# Nanobody mutations against RaiA

A phenylalanine on a β-strand stands out among the many charged residues at this site on RaiA, the ribosome-associated translation inhibitor from Ancylomarina. All structures and binding effects here are computed, and only experiments could confirm them.

Target sequence: MKVNIQAVGFNADVKLEDFVNNRVNKLLKLDDDVTSVEVFLRAEKPSVVENKEVEIKFNIPGGDIFAQKQSKTFEEAVDLAADALKRQITKRKEKLRGK

Starting nanobody: EVQLVESGGGVVQPGGSLRLSCAASGFTISDYPMYWYRQAAGIERELIASIFRLGQTSYVDSVKGRFTISRDNSENTMYLQMNSLRAEDTGLYYCAKNKYGRGGDYEGNRAPVDVWGQGTLVTVSS

Computed backbone of the complex, before any changes:
């Protein structure tokens, strides 16, 4: 399975891409049903203080999960989005276990 | 003041196409995740398509590959292009705005909607 990262309007360097992949892959270890991951990164106008935006979608048969965060750095926004996705994965696994 | 108005519904034969529009006023459509829902008779509304702030889209499996959600920020309008229509696509189609925009948390499967349109009817029959 491949994590697709799109940097809208800029070129993400290798360090940022590695950071994103590392955080996403930790989550993928928690849920085998994820078929793909799409990550969108965008920098807003410099005049916006928290101008780094991240959207992460996990494609899951029967119901995608999604998180959007905005922060001063892409790394912080990615961490916040990963935390949100972790909560959604945990909730999904508890629901499946209670069958 | 915040309003969503759907249009473009009608009667179409199976295999046909329709394009629905959702005109937004009172807010900037690109600041919020936006959705299309549909409601068939006797069934609760279901989310069928989503477009997020940065342009990612998501669809339920039953419409994937046939429907395309899009938006035109200069017209403050969202669209749903519906191709290869089937009888099971018959129903009322609603556009919806997520309560939270820039900087908010949300889950795609349980979007907290605060504004609905009035709905536009799509009938697929021969």
């Amino acid at each position: 399975m491949k994590v697709n990262i799109q940097a809208v309007g800029f070129n993400a360097d290798v360090k940022l891409e590695d950071f994103v992949n590392n955080r996403v892959n930790k989550l993928l270890k928690l849920d085998d049903d994820v078929t793909s991951v799409e990550v969108f990164l965008r920098a807003e106008k410099p005049s916006v203080v928290e101008n780094k935006e991240v959207e992460i979608k996990f494609n899951i048969p029967g119901g995608d999960i999604f998180a959007q965060k905005q922060s001063k750095t892409f790394e912080e926004a990615v961490d916040l989005a990963a935390d949100a996705l972790k909560r959604q994965i945990t909730k999904r696994k508890e629901k499946l276990r209670g069958k | 003041e915040v309003q969503l108005v759907e249009s473009g519904g009608g009667v179409v034969q199976p295999g046909g196409s329709l394009r629905l529009s959702c005109a937004a006023s009172g807010f900037t459509i690109s600041d919020y995740p936006m959705y299309w829902y549909r409601q068939a008779a006797g069934i609760e509304r279901e989310l069928i398509a989503s477009i997020f702030r940065l342009g990612q889209t998501s669809y339920v499996d039953s419409v994937k590959g046939r429907f395309t959600i899009s938006r035109d920020n200069s017209e403050n309008t969202m669209y749903l292009q519906m191709n290869s229509l089937r009888a099971e696509d018959t129903g009322l189609y609603y556009c919806a705005k997520n309560k939270y925009g820039r900087g908010g948390d949300y889950e795609g499967n349980r979007a907290p909607v605060d504004v609905w349109g009035q709905g536009t009817l799509v009938t697929v029959s021969s």

Numbering is sequential along each chain, not by an antibody scheme. Target Phe66 initially meets binder Phe52 in CDR2 and Tyr106 in CDR3. Each variant is compared with the template, the best design so far.

## Isoleucine in place of Phe52, arginine in place of Leu54

For this double CDR2 variant, predicted binding strength shrinks sharply. In the template, Phe52 rests on target Phe66, and Leu54 lies against target Phe40, Arg42, Glu53 and Glu55. The variant cannot be placed reliably, and neither mutation can be blamed alone.

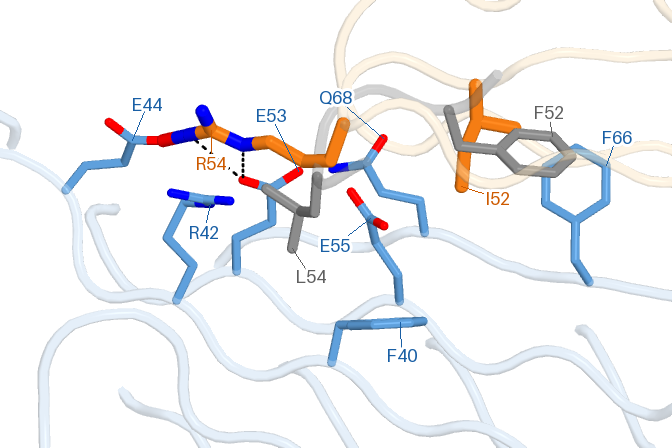
Arginine in place of Leu54 and isoleucine in place of Phe52, with old side chains gray, new ones orange and target residues, including Phe40 and Phe66, blue. The close-ups each come from a single predicted structure, whose polar contacts are dashed; some don't hold up in repeat predictions, and the text doesn't count them.

## Methionine in place of Gln56

For the binder carrying Met56, modelled association is favored over the template. This CDR2 position gives up a hydrogen bond to the target's Glu55 backbone, keeps its packing with Glu38 and Phe40, and adds packing with Glu55, Lys57 and Phe66. A flexible, nonpolar chain probably suits the stretch between the two rings. Met56 is carried forward.

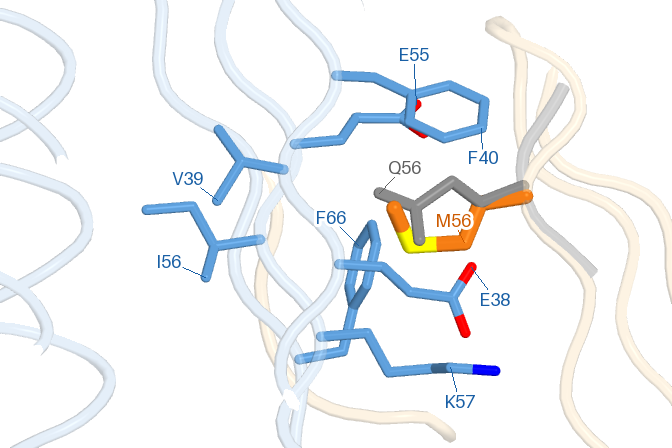
Methionine in place of Gln56, with target Glu38, Phe40, Lys57 and Phe66.

## Isoleucine in place of Met56

Ile56 is predicted to make a poorer binder than the template. It contacts target Phe40, Glu55, Ile56 and Lys57 but loses Glu38 and Phe66, suggesting that a shorter, branched chain lacks the reach.

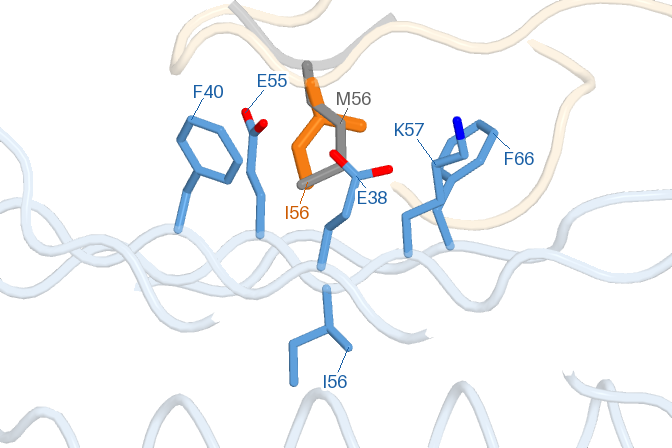
Isoleucine in place of Met56, with target Glu38, Phe40 and Phe66.

## Phenylalanine in place of Leu54, glycine in place of Tyr106

With Phe54 and Gly106, predicted affinity is far down. The template's Leu54 sits against target Phe40, Arg42 and Glu55, while its Tyr106 touches target Phe66 and hydrogen-bonds to Glu55 and the Gln68 backbone. No dependable complex emerges, so crowding in CDR2 and the missing CDR3 ring both remain possible causes.

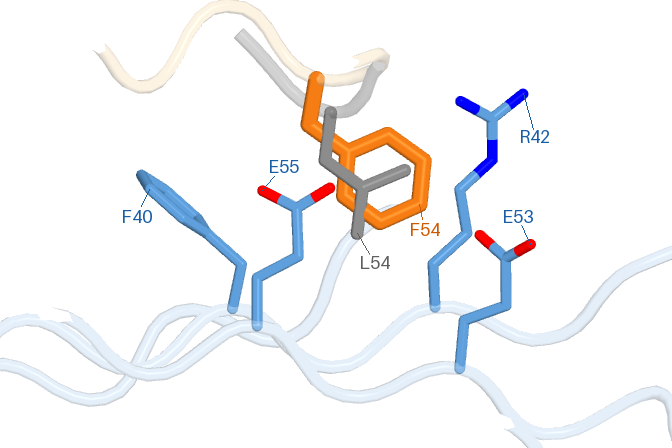
Phenylalanine in place of Leu54, with target Phe40, Arg42, Glu53 and Glu55.

## Tyrosine in place of Glu107

For the Tyr107 variant, computed binding strength grows. This CDR3 position trades salt bridges with target Lys69 and Arg87, and packing with Ala67 and Ala84, for packing with Gln88 and Lys91. Elsewhere, binder Met56 reaches target Val39, and binder Arg102 gains a salt bridge with target Glu53 and a hydrogen bond to the Glu50 backbone. The benefit may therefore be partly indirect. Tyr107 is carried forward.

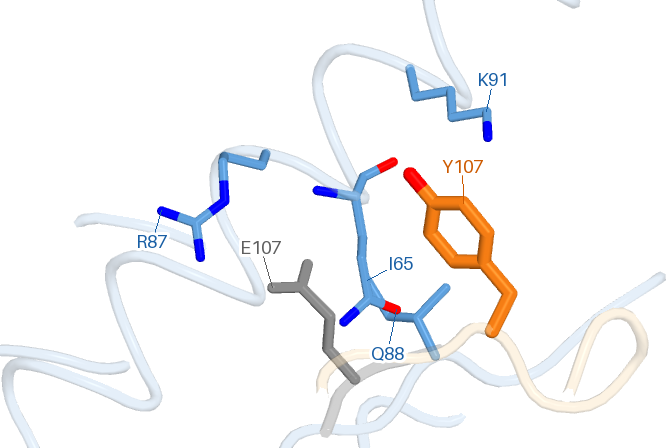
Tyrosine in place of Glu107, the old binder overlaid on the new pose, with target Arg87, Gln88 and Lys91.

## Glutamate in place of Met56, leucine in place of Gly103

For the binder carrying Glu56 and Leu103, predicted association is strongly disfavored, and its placement is uncertain. Glutamate could be repelled by target Glu38 and Glu55, which Met56 touches. Leucine could disturb the backbone hydrogen bond from CDR3 Gly103 to target Gln70. The two effects cannot be separated.

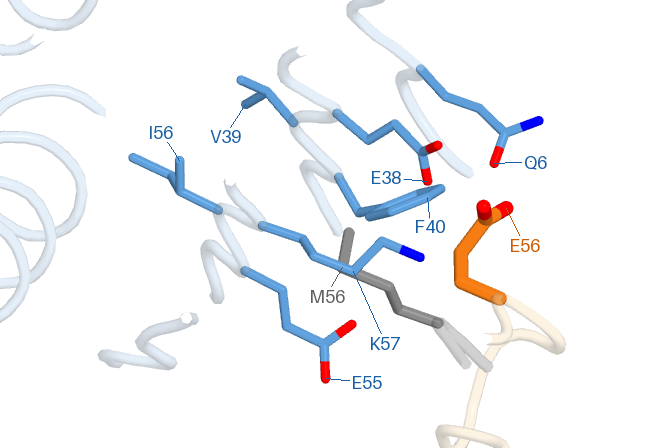
Glutamate in place of Met56, with target Glu38, Phe40 and Glu55.

## Histidine in place of Gly55

His55 is expected to make a poorer binder than the template. The CDR2 glycine grazes target Phe40 and Glu55, and histidine grazes only Phe40. Binder Arg53 even gains a salt bridge with target Glu44, so the contacts leave the decline unexplained.

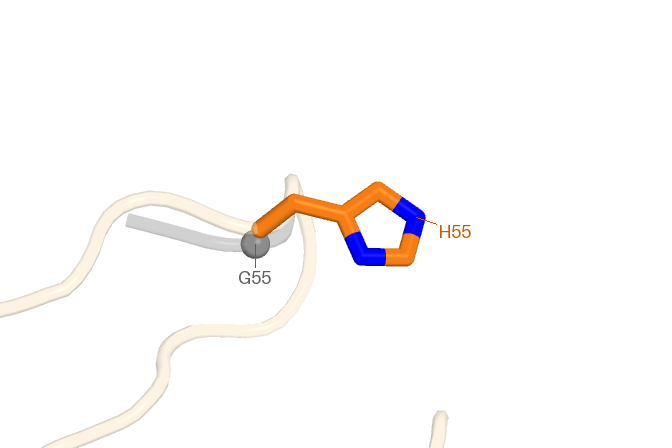
Histidine in place of Gly55, with no target residue near enough to draw.

## Leucine in place of Phe52

With Leu52, computed affinity is down. Leucine still meets target Phe66 and adds Glu55, so the phenylalanine's advantage may lie in how well one aromatic ring fits against another.

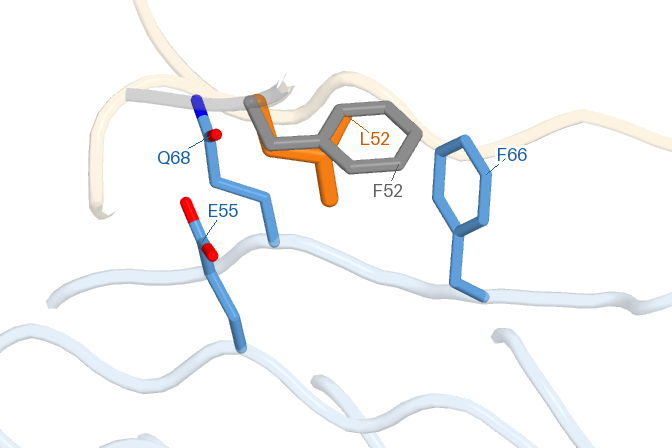
Leucine in place of Phe52, with target Glu55, Phe66 and Gln68.

## Aspartate in place of Tyr107

For the Asp107 variant, predicted binding strength persists at about the same level. A backbone hydrogen bond to target Gln88 replaces packing with Gln88 and Lys91. Apparently this position needs no ring and can accept a negative charge. The template keeps Tyr107.

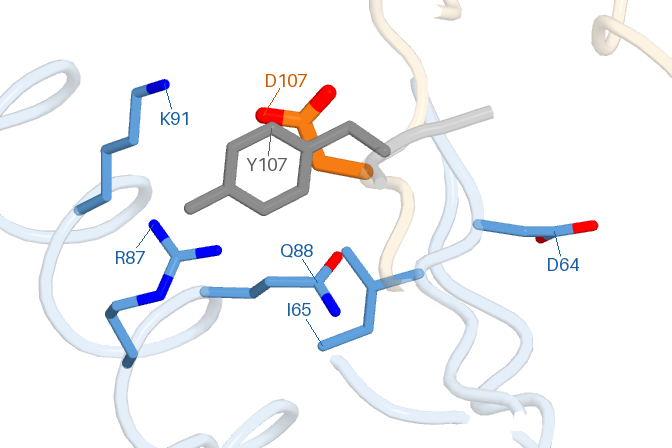
Aspartate in place of Tyr107, with target Arg87, Gln88 and Lys91.

## Tryptophan in place of Gly108

For the binder carrying Trp108, modelled association is on par with the template. The CDR3 glycine only brushes target Asp64, whereas tryptophan lies against Ile65, Arg92 and Lys95. The added contact brings no clear gain, and Gly108 stays.

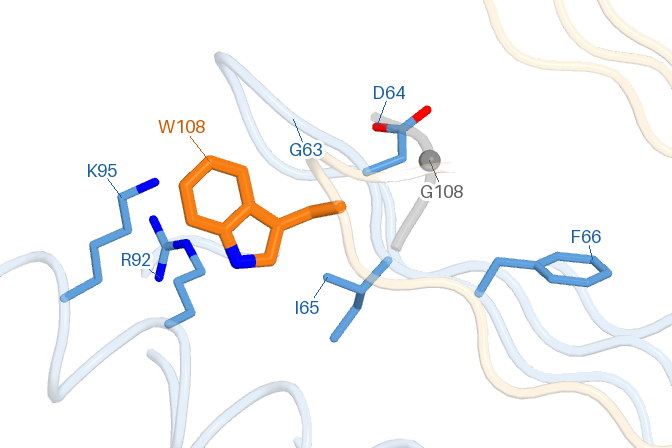
Tryptophan in place of Gly108, with target Ile65, Arg92 and Lys95.

## Threonine in place of Gly103

The Thr103 variant is predicted to bind about as well as the template. A backbone hydrogen bond to target Gln70 gives way to faint contact with Gln68, and binder Arg102 loses its bond to the target's Glu50 backbone. Both bonds seem dispensable. Gly103 stays.

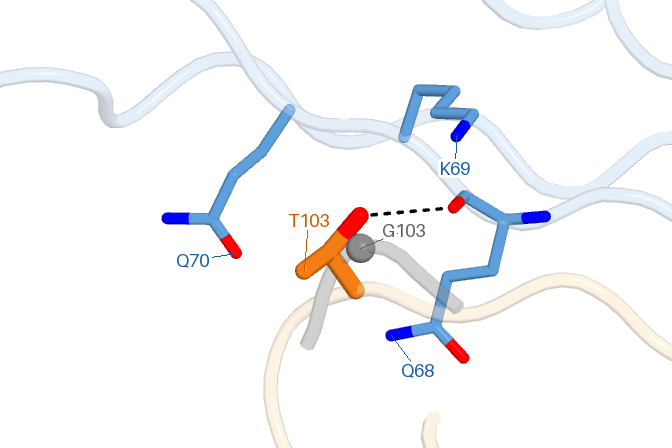
Threonine in place of Gly103, with target Gln68, Lys69 and Gln70.

## Phenylalanine in place of Tyr106

With Phe106, predicted affinity is essentially flat. In the current template, tyrosine only skims target Phe66 and Gln88. Phenylalanine settles against Phe66 and makes a backbone hydrogen bond to Gln88. The hydroxyl appears unnecessary, though Tyr106 is retained.

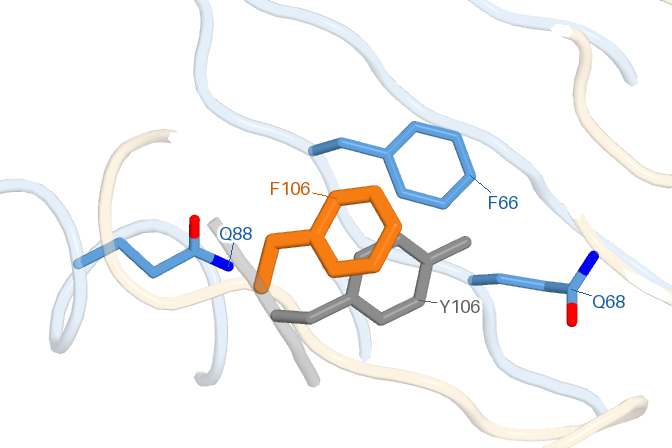
Phenylalanine in place of Tyr106, with target Phe66, Gln68 and Gln88.

## Isoleucine in place of Met56, alongside Tyr107

For Ile56 on the Tyr107 template, modelled binding strength shrinks. Isoleucine holds target Glu38, Phe40, Glu55 and Lys57 but loses target Val39 and Ile56. The lost partners differ from before, yet methionine again seems to cover the strands better.

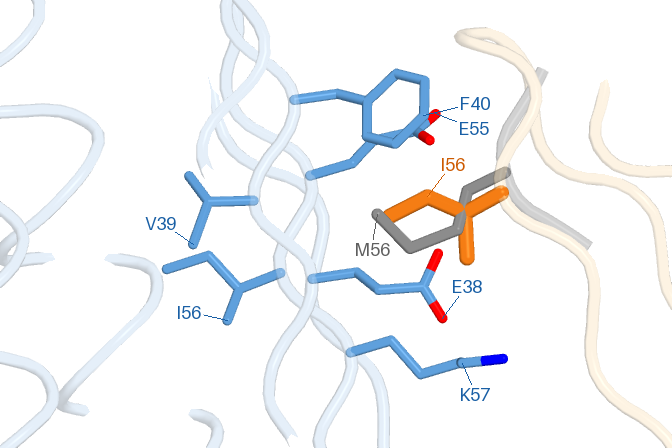
Isoleucine in place of Met56, with target Val39, Phe40 and Ile56.

## Aspartate in place of Met56, alanine in place of Gly101

For the binder carrying Asp56 and Ala101, computed association is heavily disfavored, with no trustworthy arrangement of the complex. Aspartate would put a short, acidic chain where methionine meets target Glu38, Phe40 and Glu55. CDR3 Gly101 hardly contacts target Gln68, but replacing it could alter the loop, so either mutation may contribute.

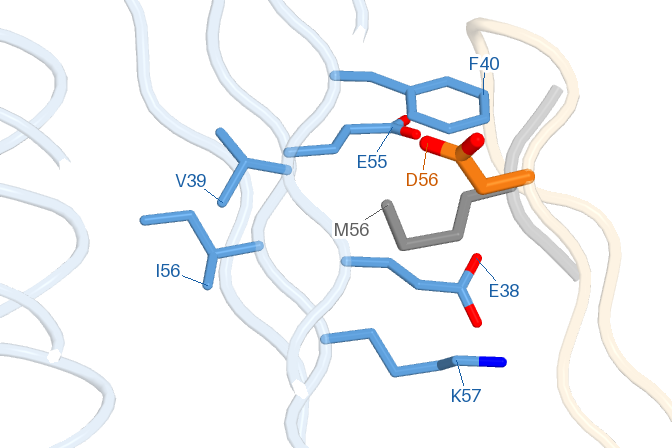
Aspartate in place of Met56, the variant overlaid on the earlier pose, with target Glu38, Phe40 and Glu55.

## Tryptophan in place of Thr57, asparagine in place of Gly108

Trp57 and Asn108 together are expected to make a poorer binder. CDR2 position 57 keeps its backbone hydrogen bond to target Lys57, and Asn108 lightly touches target Gly63, Asp64 and Ile65. Binder Arg102 loses its bond to the target's Glu50 backbone, but the Thr103 variant tolerates that loss, so the cause is unclear.

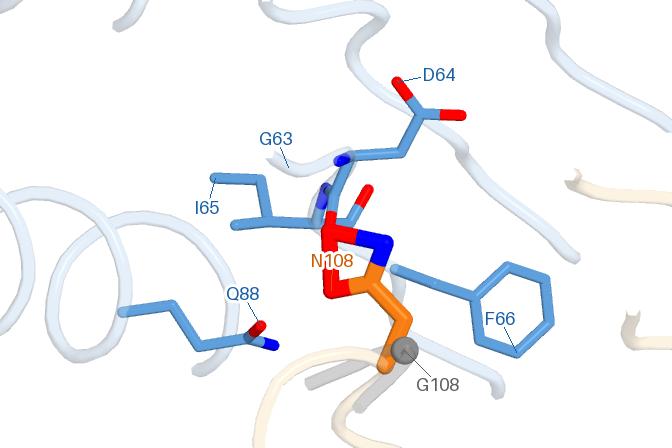
Asparagine in place of Gly108, with target Gly63, Asp64 and Ile65.

## Aspartate in place of Ser58

With Asp58, modelled affinity is down. The CDR2 serine hydrogen-bonds to target Asp64. Aspartate gains a salt bridge with target Lys57 but sets a negative charge beside Asp64, and binder framework residue Asp61 loses its hydrogen bond to the target's Gly62 backbone. These costs probably outweigh the new bridge.

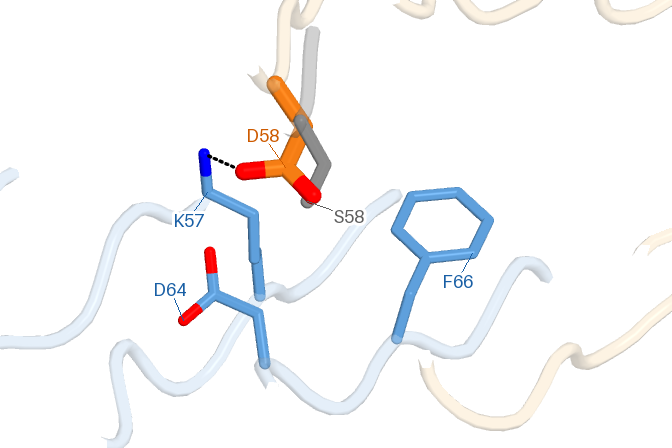
Aspartate in place of Ser58, with target Lys57, Asp64 and Phe66.

## Valine in place of Gly104, glutamate in place of Asp105

For this double CDR3 variant, predicted binding strength grows substantially. Where glycine scarcely meets target Gln68, valine forms a backbone-to-backbone hydrogen bond with it and rests on Phe66. Glutamate keeps aspartate's salt bridge with target Lys69 and contact with Ala84, adding a bridge to Arg87 and a backbone hydrogen bond to Gln88. Its extra length plausibly helps span strand and helix.

Binder Tyr107 shifts from target Gln88 to Phe66 and the Asp64 backbone, and binder Arg53 gains a salt bridge with target Glu44. Binder Arg102 and Gly103 lose their bonds to target Glu50 and Gln70, respectively. Neither mutation can be credited alone, and both are carried forward.

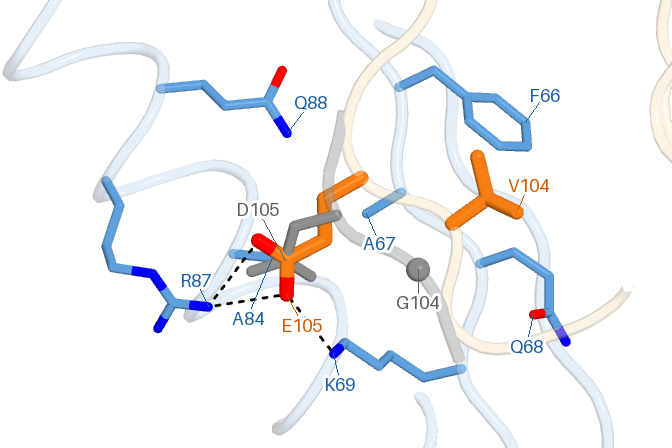
Valine in place of Gly104 and glutamate in place of Asp105, with target Phe66, Gln68, Lys69 and Arg87.

## The resulting design

The best design carries Met56, Val104, Glu105 and Tyr107. It is predicted to bind far better than the starting nanobody, and its interface is modelled with confidence.

Final sequence: EVQLVESGGGVVQPGGSLRLSCAASGFTISDYPMYWYRQAAGIERELIASIFRLGMTSYVDSVKGRFTISRDNSENTMYLQMNSLRAEDTGLYYCAKNKYGRGVEYYGNRAPVDVWGQGTLVTVSS

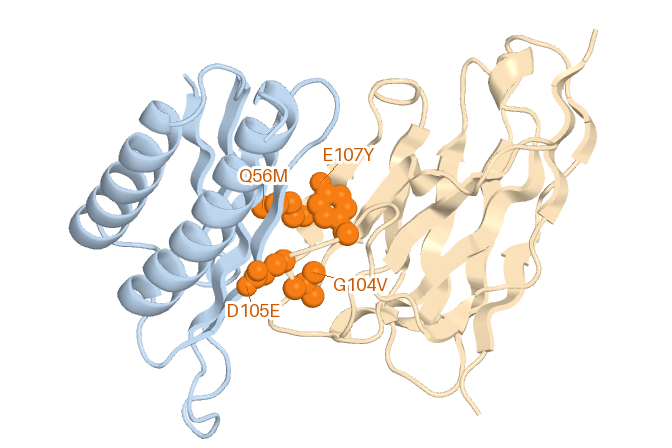
The whole final complex, with the target pale blue, the binder pale orange and side chains that differ from the start as orange spheres.

## What RaiA wants from a binder

The predictions favor nonpolar cover over target Phe40 and Phe66. In CDR2, that means an aromatic Phe52 and a long, flexible Met56, with Leu54 alongside. Binder Arg53, Leu54 and Thr57 make backbone hydrogen bonds to the target strand, and a neutral Ser58 suits target Asp64.

In CDR3, the predictions favor Val104 and Glu105 as a pair, one against target Phe66 and the other between target Lys69 and Arg87. Binder Arg102 joins Arg53 in pairing with target Glu44 and Glu53. Tyrosine is preferred to glutamate at binder position 107, although aspartate does about as well as tyrosine. Thr103, Phe106 and Trp108 are tolerated without gain, all tested before the 104/105 pair is added.

The predictions argue against leucine at binder position 52, histidine at 55, isoleucine at 56 and aspartate at 58. Acidic residues at 56, larger residues at 54 and tryptophan at 57 are also suspect, though that evidence comes only from double mutations.